# Reading a minibinder interface on the endopeptidase HyCI

The target is hydrogenase 3 maturation endopeptidase HyCI from Methanomicrobiales, possibly a single domain of it: MHLLLGIGNDLLADDGIGCLVADRLHHPDWHSVIAGTVPENFTRLIRDLHPEILLLVDAAQLNLPPGSIRIIPQDRVADVGIGTHQLPLDALCDIVSPYCGRIIIIGIQPGVVEIGEEMTQPVTEAGETLISQITDGGYLSLPVFGSR

The starting binder, 88 residues long: HPLSSEERFEERKAILPPVIERIYDLMRRLRRKYAGTEEPDPGEFSDALAVYLKWRYLHEDRGLSPADALNSEEFLRFADDHYRRKYQ

Modelled complex:
């Protein structure tokens, strides 16, 4: 069984992309949760479910065109400015890691991050592409942000 | 040679499961001590984060082994003081 947390602020246009993916993913192998700006509120759920895969989806500053999709190594989440939230996501992952088979973090490059603006078309299309890739398993082959 | 960021993360991941389990066990006992219940409250993650970061400091910055950090007086006193202040 797999768990997806959609992270981000859906009041801030493209910053809501994780929430959109969580909202629109429908697949029997996936439980999706709109975690919004408080993914830390779901740590008990993670501990109780023991997901084989925990997938975190959020907007990330990749310095790529809006709608670009990358797997983010856990030790690089601070480098991409993932989210505008104050949570140290690497520590969250450390704390829940004993209860997960794998943790995978996917970042989508936003274009517009402004209160009251609509999500942009490239980012919406990226979300739909990602949902398709989650459904067919293709997300595991997404390019990884950066290199060693 | 110092380890890359990714190599350091992989090393921590190999160590973390027993450490995290011990931290949650300690937190449960401290809730019983100071709050009269082992049940977590909405602040459970904030507590876990504070206690975990203290352990990480002792292990990574002060050089204690994972087990020595967990058993150290400095760590145990920090966790106890955290819960005492939380519940008075």
């Amino acid at each position: 069984m797999h768990l997806l947390l959609g992270i981000g602020n859906d009041l801030l246009a493209d910053d809501g992309i994780g929430c959109l993916v969580a909202d629109r993913l429908h697949h029997p192998d996936w439980h999706s949760v709109i975690a919004g700006t408080v993914p830390e509120n779901f740590t008990r759920l993670i501990r109780d479910l023991h997901p084989e895969i925990l997938l975190l989806v959020d907007a990330a500053q990749l310095n790529l065109p809006p709608g670009s999709i990358r797997i983010i190594p856990q030790d690089r989440v601070a480098d991409v400015g993932i989210g505008t939230h104050q949570l140290p996501l690497d520590a969250l992952c450390d704390i829940v890691s004993p209860y997960c088979g794998r943790i995978i973090i996917i970042g989508i490059q936003p274009g517009v991050v402004e209160i009251g603006e609509e999500m942009t078309q490239p980012v919406t299309e990226a979300g739909e592409t990602l949902i398709s890739q989650i459904t067919d398993g293709g997300y595991l082959s997404l390019p990884v942000f950066g290199s060693r | 040679h110092p380890l890359s960021s990714e190599e350091r993360f992989e090393e921590r991941k190999a160590i973390l499961p027993p450490v995290i389990e011990r931290i949650y066990d300690l937190m449960r006992r401290l809730r019983r001590k100071y709050a009269g219940t082992e049940e977590p409250d909405p602040g459970e993650f904030s507590d876990a984060l504070a206690v975990y970061l203290k352990w990480r400091y002792l292990h990574e910055d002060r050089g204690l082994s994972p087990a020595d950090a967990l058993n150290s007086e400095e760590f145990l006193r920090f966790a106890d003081d955290h819960y005492r202040r939380k519940y008075q």

The binder's first two helices face a largely helical site. There the target presents nonpolar Leu92, Ile95 and Pro98, charged Arg47, Asp90 and Asp94, and loop residues including Gln74 and Pro88. Every structure and outcome here is computed, and none is measured by experiment. Each mutant is made from the running best and compared with it.

## 1. p.Tyr24Pro

Is the p.Tyr24Pro mutant predicted to bind the target more strongly? No, it appears to bind far more weakly. Binder Tyr24, in helix 1, lies against target Arg47 and Ile95, whereas the mutant cannot be placed reliably. Proline removes the broad ring and may also distort the helix.

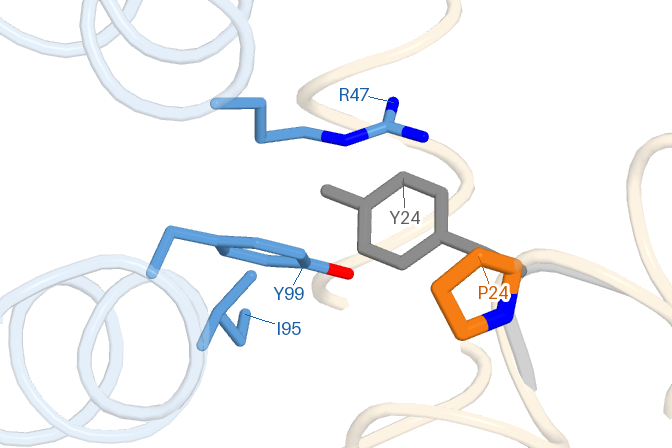
The p.Tyr24Pro change overlaid on the earlier pose near target Arg47, Ile95 and Tyr99, with the old side chain gray, the new one orange and target residues blue. The close-ups each come from a single predicted structure, whose polar contacts are dashed; the text counts only contacts that most of the models share.

## 2. p.Phe45Leu

Can p.Phe45Leu be regarded as beneficial for engaging the target? No, it is predicted to be very detrimental. Phe45, in binder helix 2, nestles among target Glu40, Thr43, Leu87, Leu92 and Ile95. With leucine, the binding arrangement becomes uncertain. Though still hydrophobic, leucine probably fills this space less well than a flat ring.

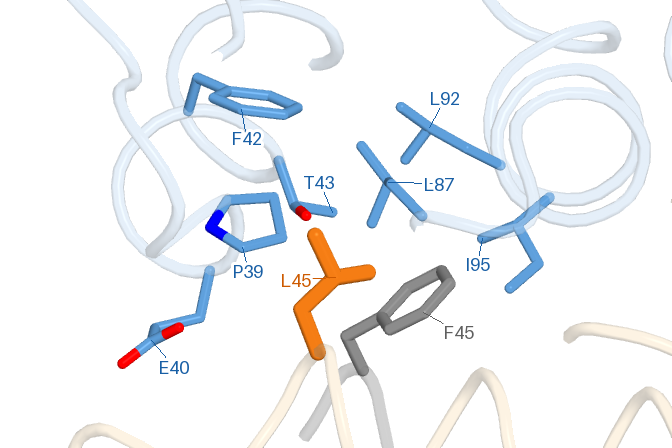
The p.Phe45Leu change amid target Glu40, Thr43, Leu87, Leu92 and Ile95.

## 3. p.Tyr52Ile

Should we expect p.Tyr52Ile to leave binding intact, or alter it? Alter it, much for the worse, in the prediction. From helix 2, binder Tyr52 rests on target Asp94 and Ile95 and hydrogen-bonds to Asp94. No trustworthy complex emerges with isoleucine, which is shorter and has no hydroxyl, so it likely serves neither role.

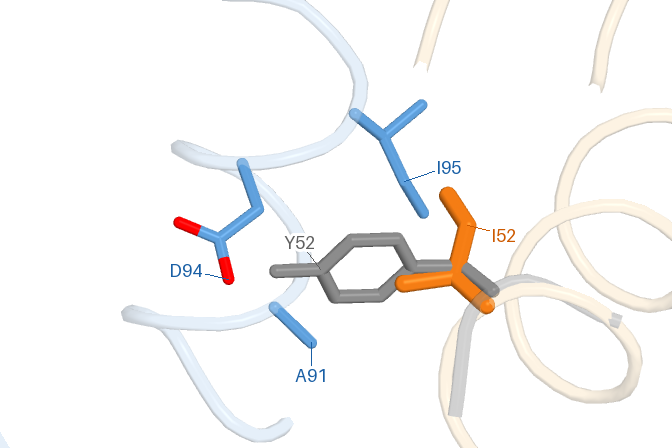
The p.Tyr52Ile change beside target Ala91, Asp94 and Ile95.

## 4. p.Tyr24Gln

Does p.Tyr24Gln disrupt the modelled association with the target? Yes, severely. The ring covering target Arg47 and Ile95 is gone, and the binder's placement is again doubtful. Glutamine suits helices, so the two results at this position together suggest that the ring itself matters.

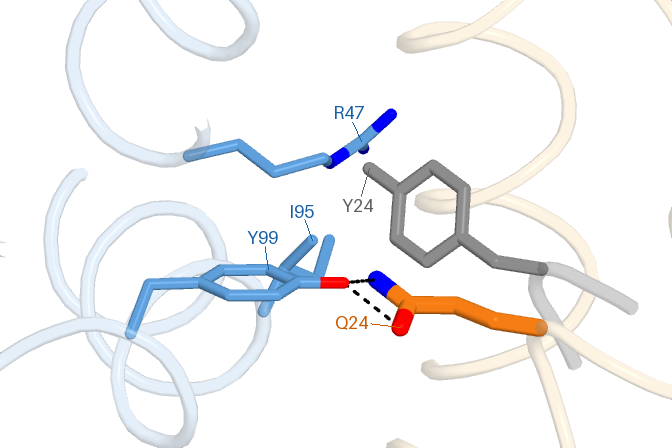
The p.Tyr24Gln change near target Arg47, Ile95 and Tyr99.

## 5. p.Arg56His

How does p.Arg56His affect predicted binding? It erodes it sharply. Binder Arg56, in helix 2, forms salt bridges with target Asp90 and Asp94, while the mutant yields no dependable pose. Histidine is shorter and mostly neutral, presumably a poor partner for this acidic pair.

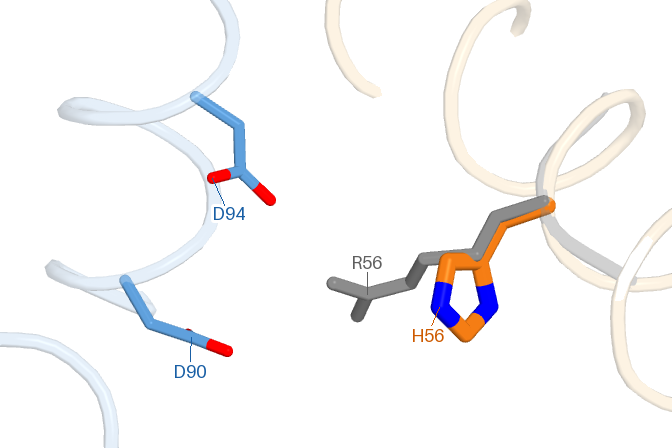
The p.Arg56His change overlaid on the earlier pose, with target Asp90 and Asp94.

## 6. p.Glu44Gln

Weaker or stronger: the binder with p.Glu44Gln? Much weaker, by prediction. Glu44, in binder helix 2, pairs with the positive charge of target Arg47. Glutamine keeps the size and drops the charge, and the complex can no longer be modelled with confidence, which points to the salt bridge as important.

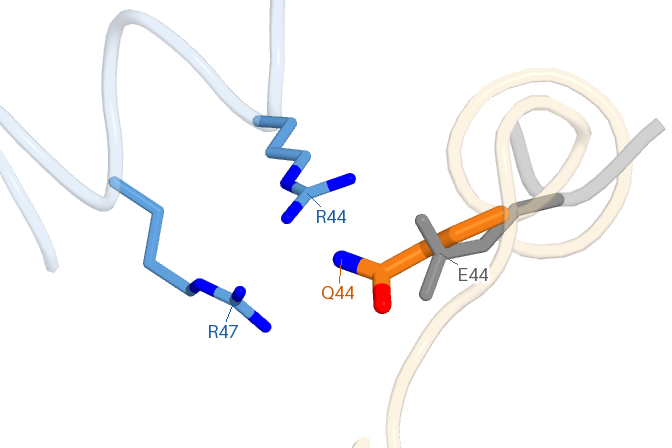
The p.Glu44Gln change in the binder, near target Arg44 and Arg47.

## 7. p.Glu6Asn

Is the p.Glu6Asn mutant predicted to bind more strongly? Yes, it appears to, and it becomes the running best. Binder Glu6, early in helix 1, makes a backbone hydrogen bond to target Asp75, whereas Asn6 has no lasting contact. The contacts do not explain the gain, though removing a negative charge near an aspartate might help.

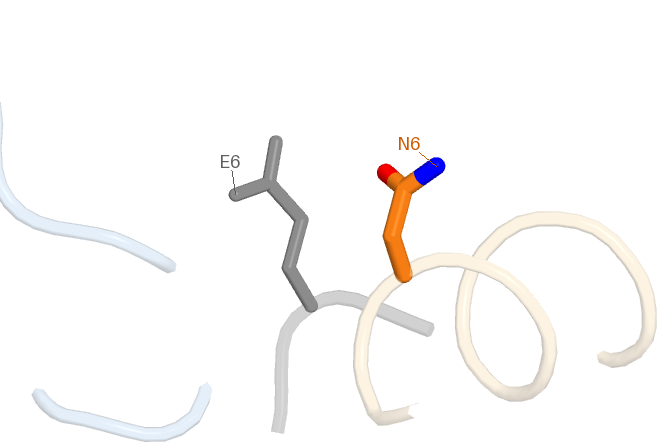
The p.Glu6Asn change, with the earlier binder overlaid on the mutant's pose and no target residue close enough to draw.

## 8. p.Val51Ile

Can p.Val51Ile be regarded as beneficial for engaging the target? No, the computed effect is strongly detrimental. Neither valine nor isoleucine at this helix 2 position keeps contact with the target, so the interface offers no explanation. The extra bulk may disturb the binder's own packing beside its Tyr52.

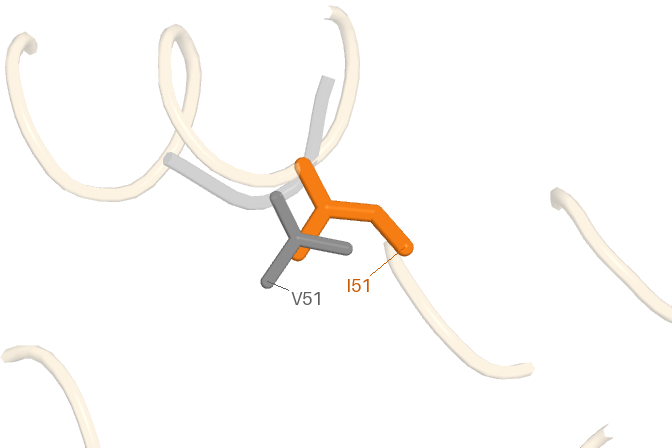
The p.Val51Ile change, with no target residue in drawing range.

## 9. p.Phe9Asn

Should we expect p.Phe9Asn to leave binding intact, or alter it? The prediction is that it alters it for the worse. In the running best, Phe9 of helix 1 only grazes target Gln74, and Asn9 has no steady partner. Losing a large nonpolar side chain may be the cost, but so faint a contact is thin evidence.

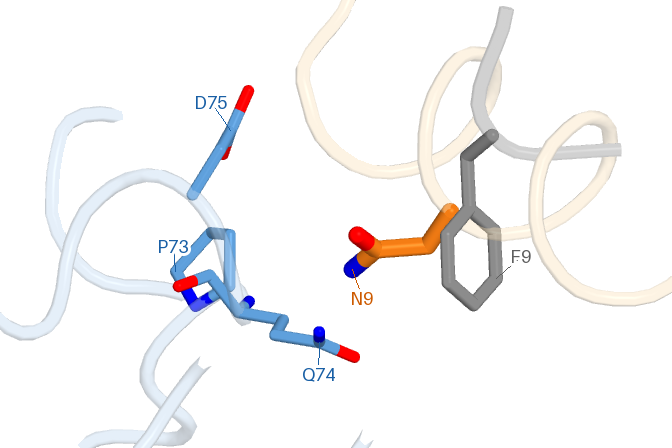
The p.Phe9Asn change near target Pro73, Gln74 and Asp75.

## 10. p.Arg29Glu

Does p.Arg29Glu disrupt the modelled association? No, it promotes it, and the change joins Asn6 in the running best. This helix 1 position has no persistent target contact before or after. The charge reversal might act through the binder's own stability or longer-range electrostatics, but the contacts cannot tell us.

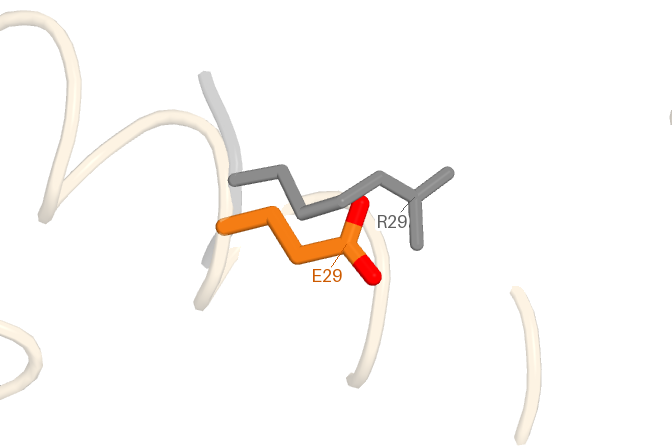
The p.Arg29Glu change, with no target residue near enough to show.

## 11. p.Ile20Trp

How does p.Ile20Trp affect predicted binding? It erodes it greatly. Binder Ile20, in helix 1, fits against target Ile95, Pro98 and Tyr99. The tryptophan mutant has no convincing placement, perhaps because its double ring cannot match a surface that suits compact isoleucine.

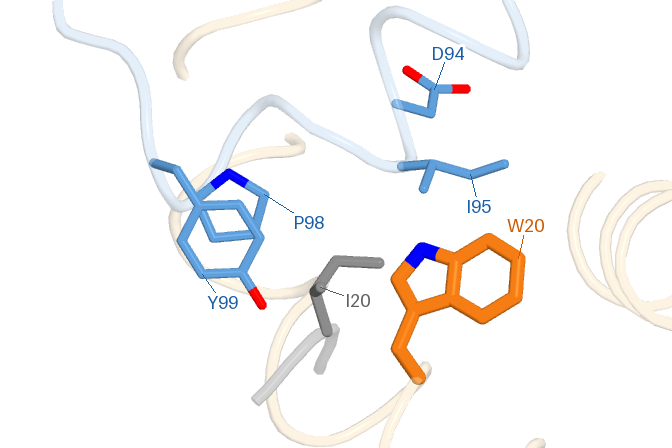
The p.Ile20Trp change beside target Asp94, Ile95, Pro98 and Tyr99.

## 12. p.Leu49Ser

Weaker or stronger: the binder with p.Leu49Ser? Far weaker, as computed. Leu49, in binder helix 2, covers target Pro88 and Ile95, and with serine the pose is uncertain. A small polar side chain probably leaves this hydrophobic patch unfilled.

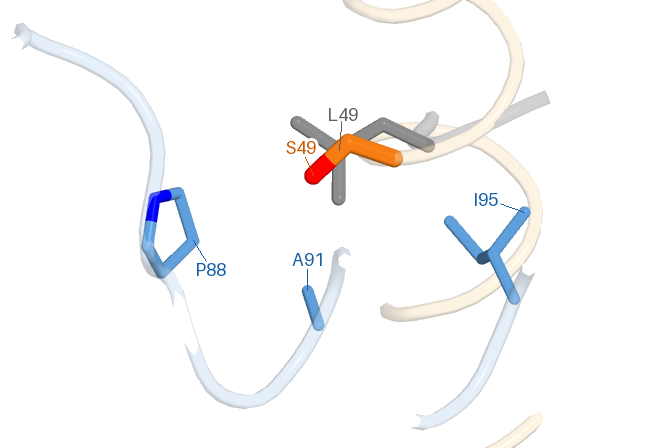
The p.Leu49Ser change near target Pro88, Ala91 and Ile95.

## 13. p.Arg12His

Is the p.Arg12His mutant predicted to bind more strongly? No, it appears much weaker. Binder Arg12, in helix 1, lies against target Asp94 and forms a salt bridge with it. His12 offers only a hydrogen bond to the same residue, apparently a poor substitute for arginine's charge and reach.

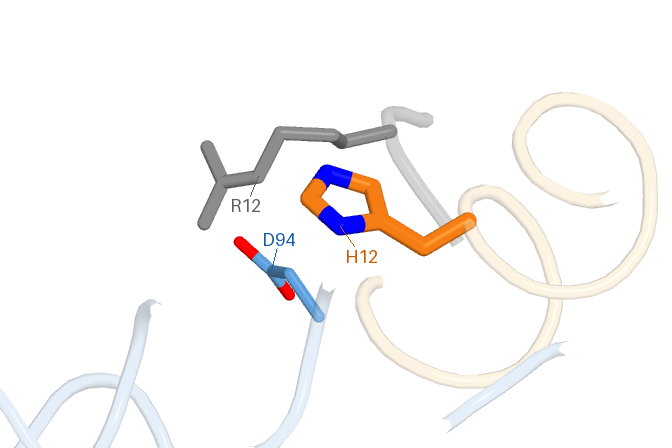
The p.Arg12His change next to target Asp94.

## 14. p.Leu16Ile

Can p.Leu16Ile be regarded as beneficial for engaging the target? No, it is predicted to be highly detrimental. Both side chains touch target Asp94 from helix 1, but other contacts shift. Binder Ile20, Glu21 and Ala48 newly meet target Asp94, Pro98 and Ile95, respectively, while binder Leu49 loses target Pro88. Branching closer to the backbone may reseat the binder unfavorably, despite the added contacts.

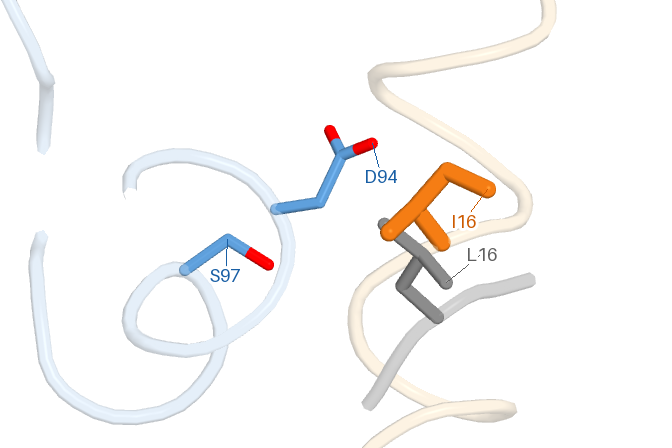
The p.Leu16Ile change beside target Asp94 and Ser97.

## 15. p.Pro17Ala

Should we expect p.Pro17Ala to leave binding intact, or alter it? Alter it for the better, by prediction, so it is carried forward with Asn6 and Glu29. Binder Pro17 only brushes target Pro98, while Ala17 settles against it. Binder Phe9 also gains contacts with target Ser97, Arg102 and Ile103. Removing proline may let helix 1 lie more closely along the target.

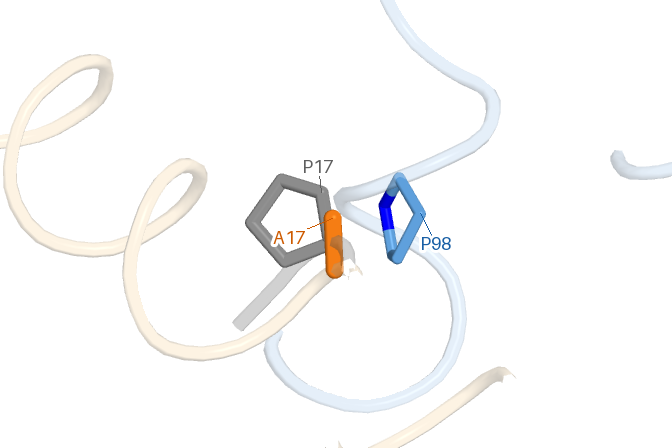
The p.Pro17Ala change next to target Pro98.

## 16. p.Ile20Leu

Does p.Ile20Leu disrupt the modelled association? Yes, it weakens it, and the running best stands. Like isoleucine, Leu20 touches target Ile95 and Pro98, but the salt bridge from binder Glu44 to target Arg47 disappears. Together with the tryptophan result, this suggests that shape here helps position the rest of the interface.

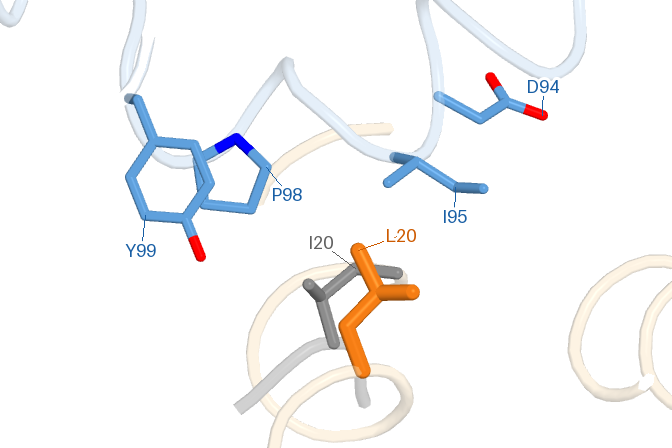
The p.Ile20Leu change beside target Asp94, Ile95, Pro98 and Tyr99.

## The overall best design

The best design combines p.Glu6Asn, p.Pro17Ala and p.Arg29Glu: HPLSSNERFEERKAILAPVIERIYDLMRELRRKYAGTEEPDPGEFSDALAVYLKWRYLHEDRGLSPADALNSEEFLRFADDHYRRKYQ

It is predicted to bind far better than the starting binder, with a confidently modelled interface. In this complex, binder Asn6 touches target Arg102. Binder Lys13 lies against target Ser97 and Pro98 and hydrogen-bonds to the backbone of Cys100.

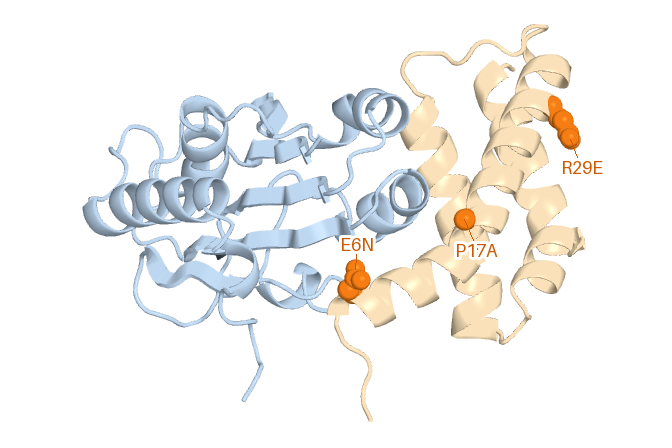
The whole final complex, with the target pale blue, the binder pale orange and side chains that differ from the start as orange spheres.

## What this target wants from a binder

The predictions favor closely fitted hydrophobic side chains around target Ile95, supplied by binder Ile20, Tyr24, Phe45, Leu49 and Tyr52. They prefer aromatic rings at 24, 45 and 52, isoleucine at 20 and leucine at 49, with the Tyr52 hydroxyl available to target Asp94.

They also favor complementary charges: binder Arg12 and Arg56 for target Asp94, with Arg56 also reaching Asp90, and binder Glu44 for target Arg47. Along helix 1, they prefer phenylalanine at 9, leucine at 16 and alanine over proline at 17. Binder Asn6 and Glu29 are favored too, for less clear reasons.

The predictions argue against neutralizing the salt bridges, shrinking the aromatic rings, putting a small polar residue at 49 or enlarging position 20. Even conservative swaps at binder positions 16, 20 and 51 reduce predicted binding, so similar chemistry is no guarantee of a similar fit.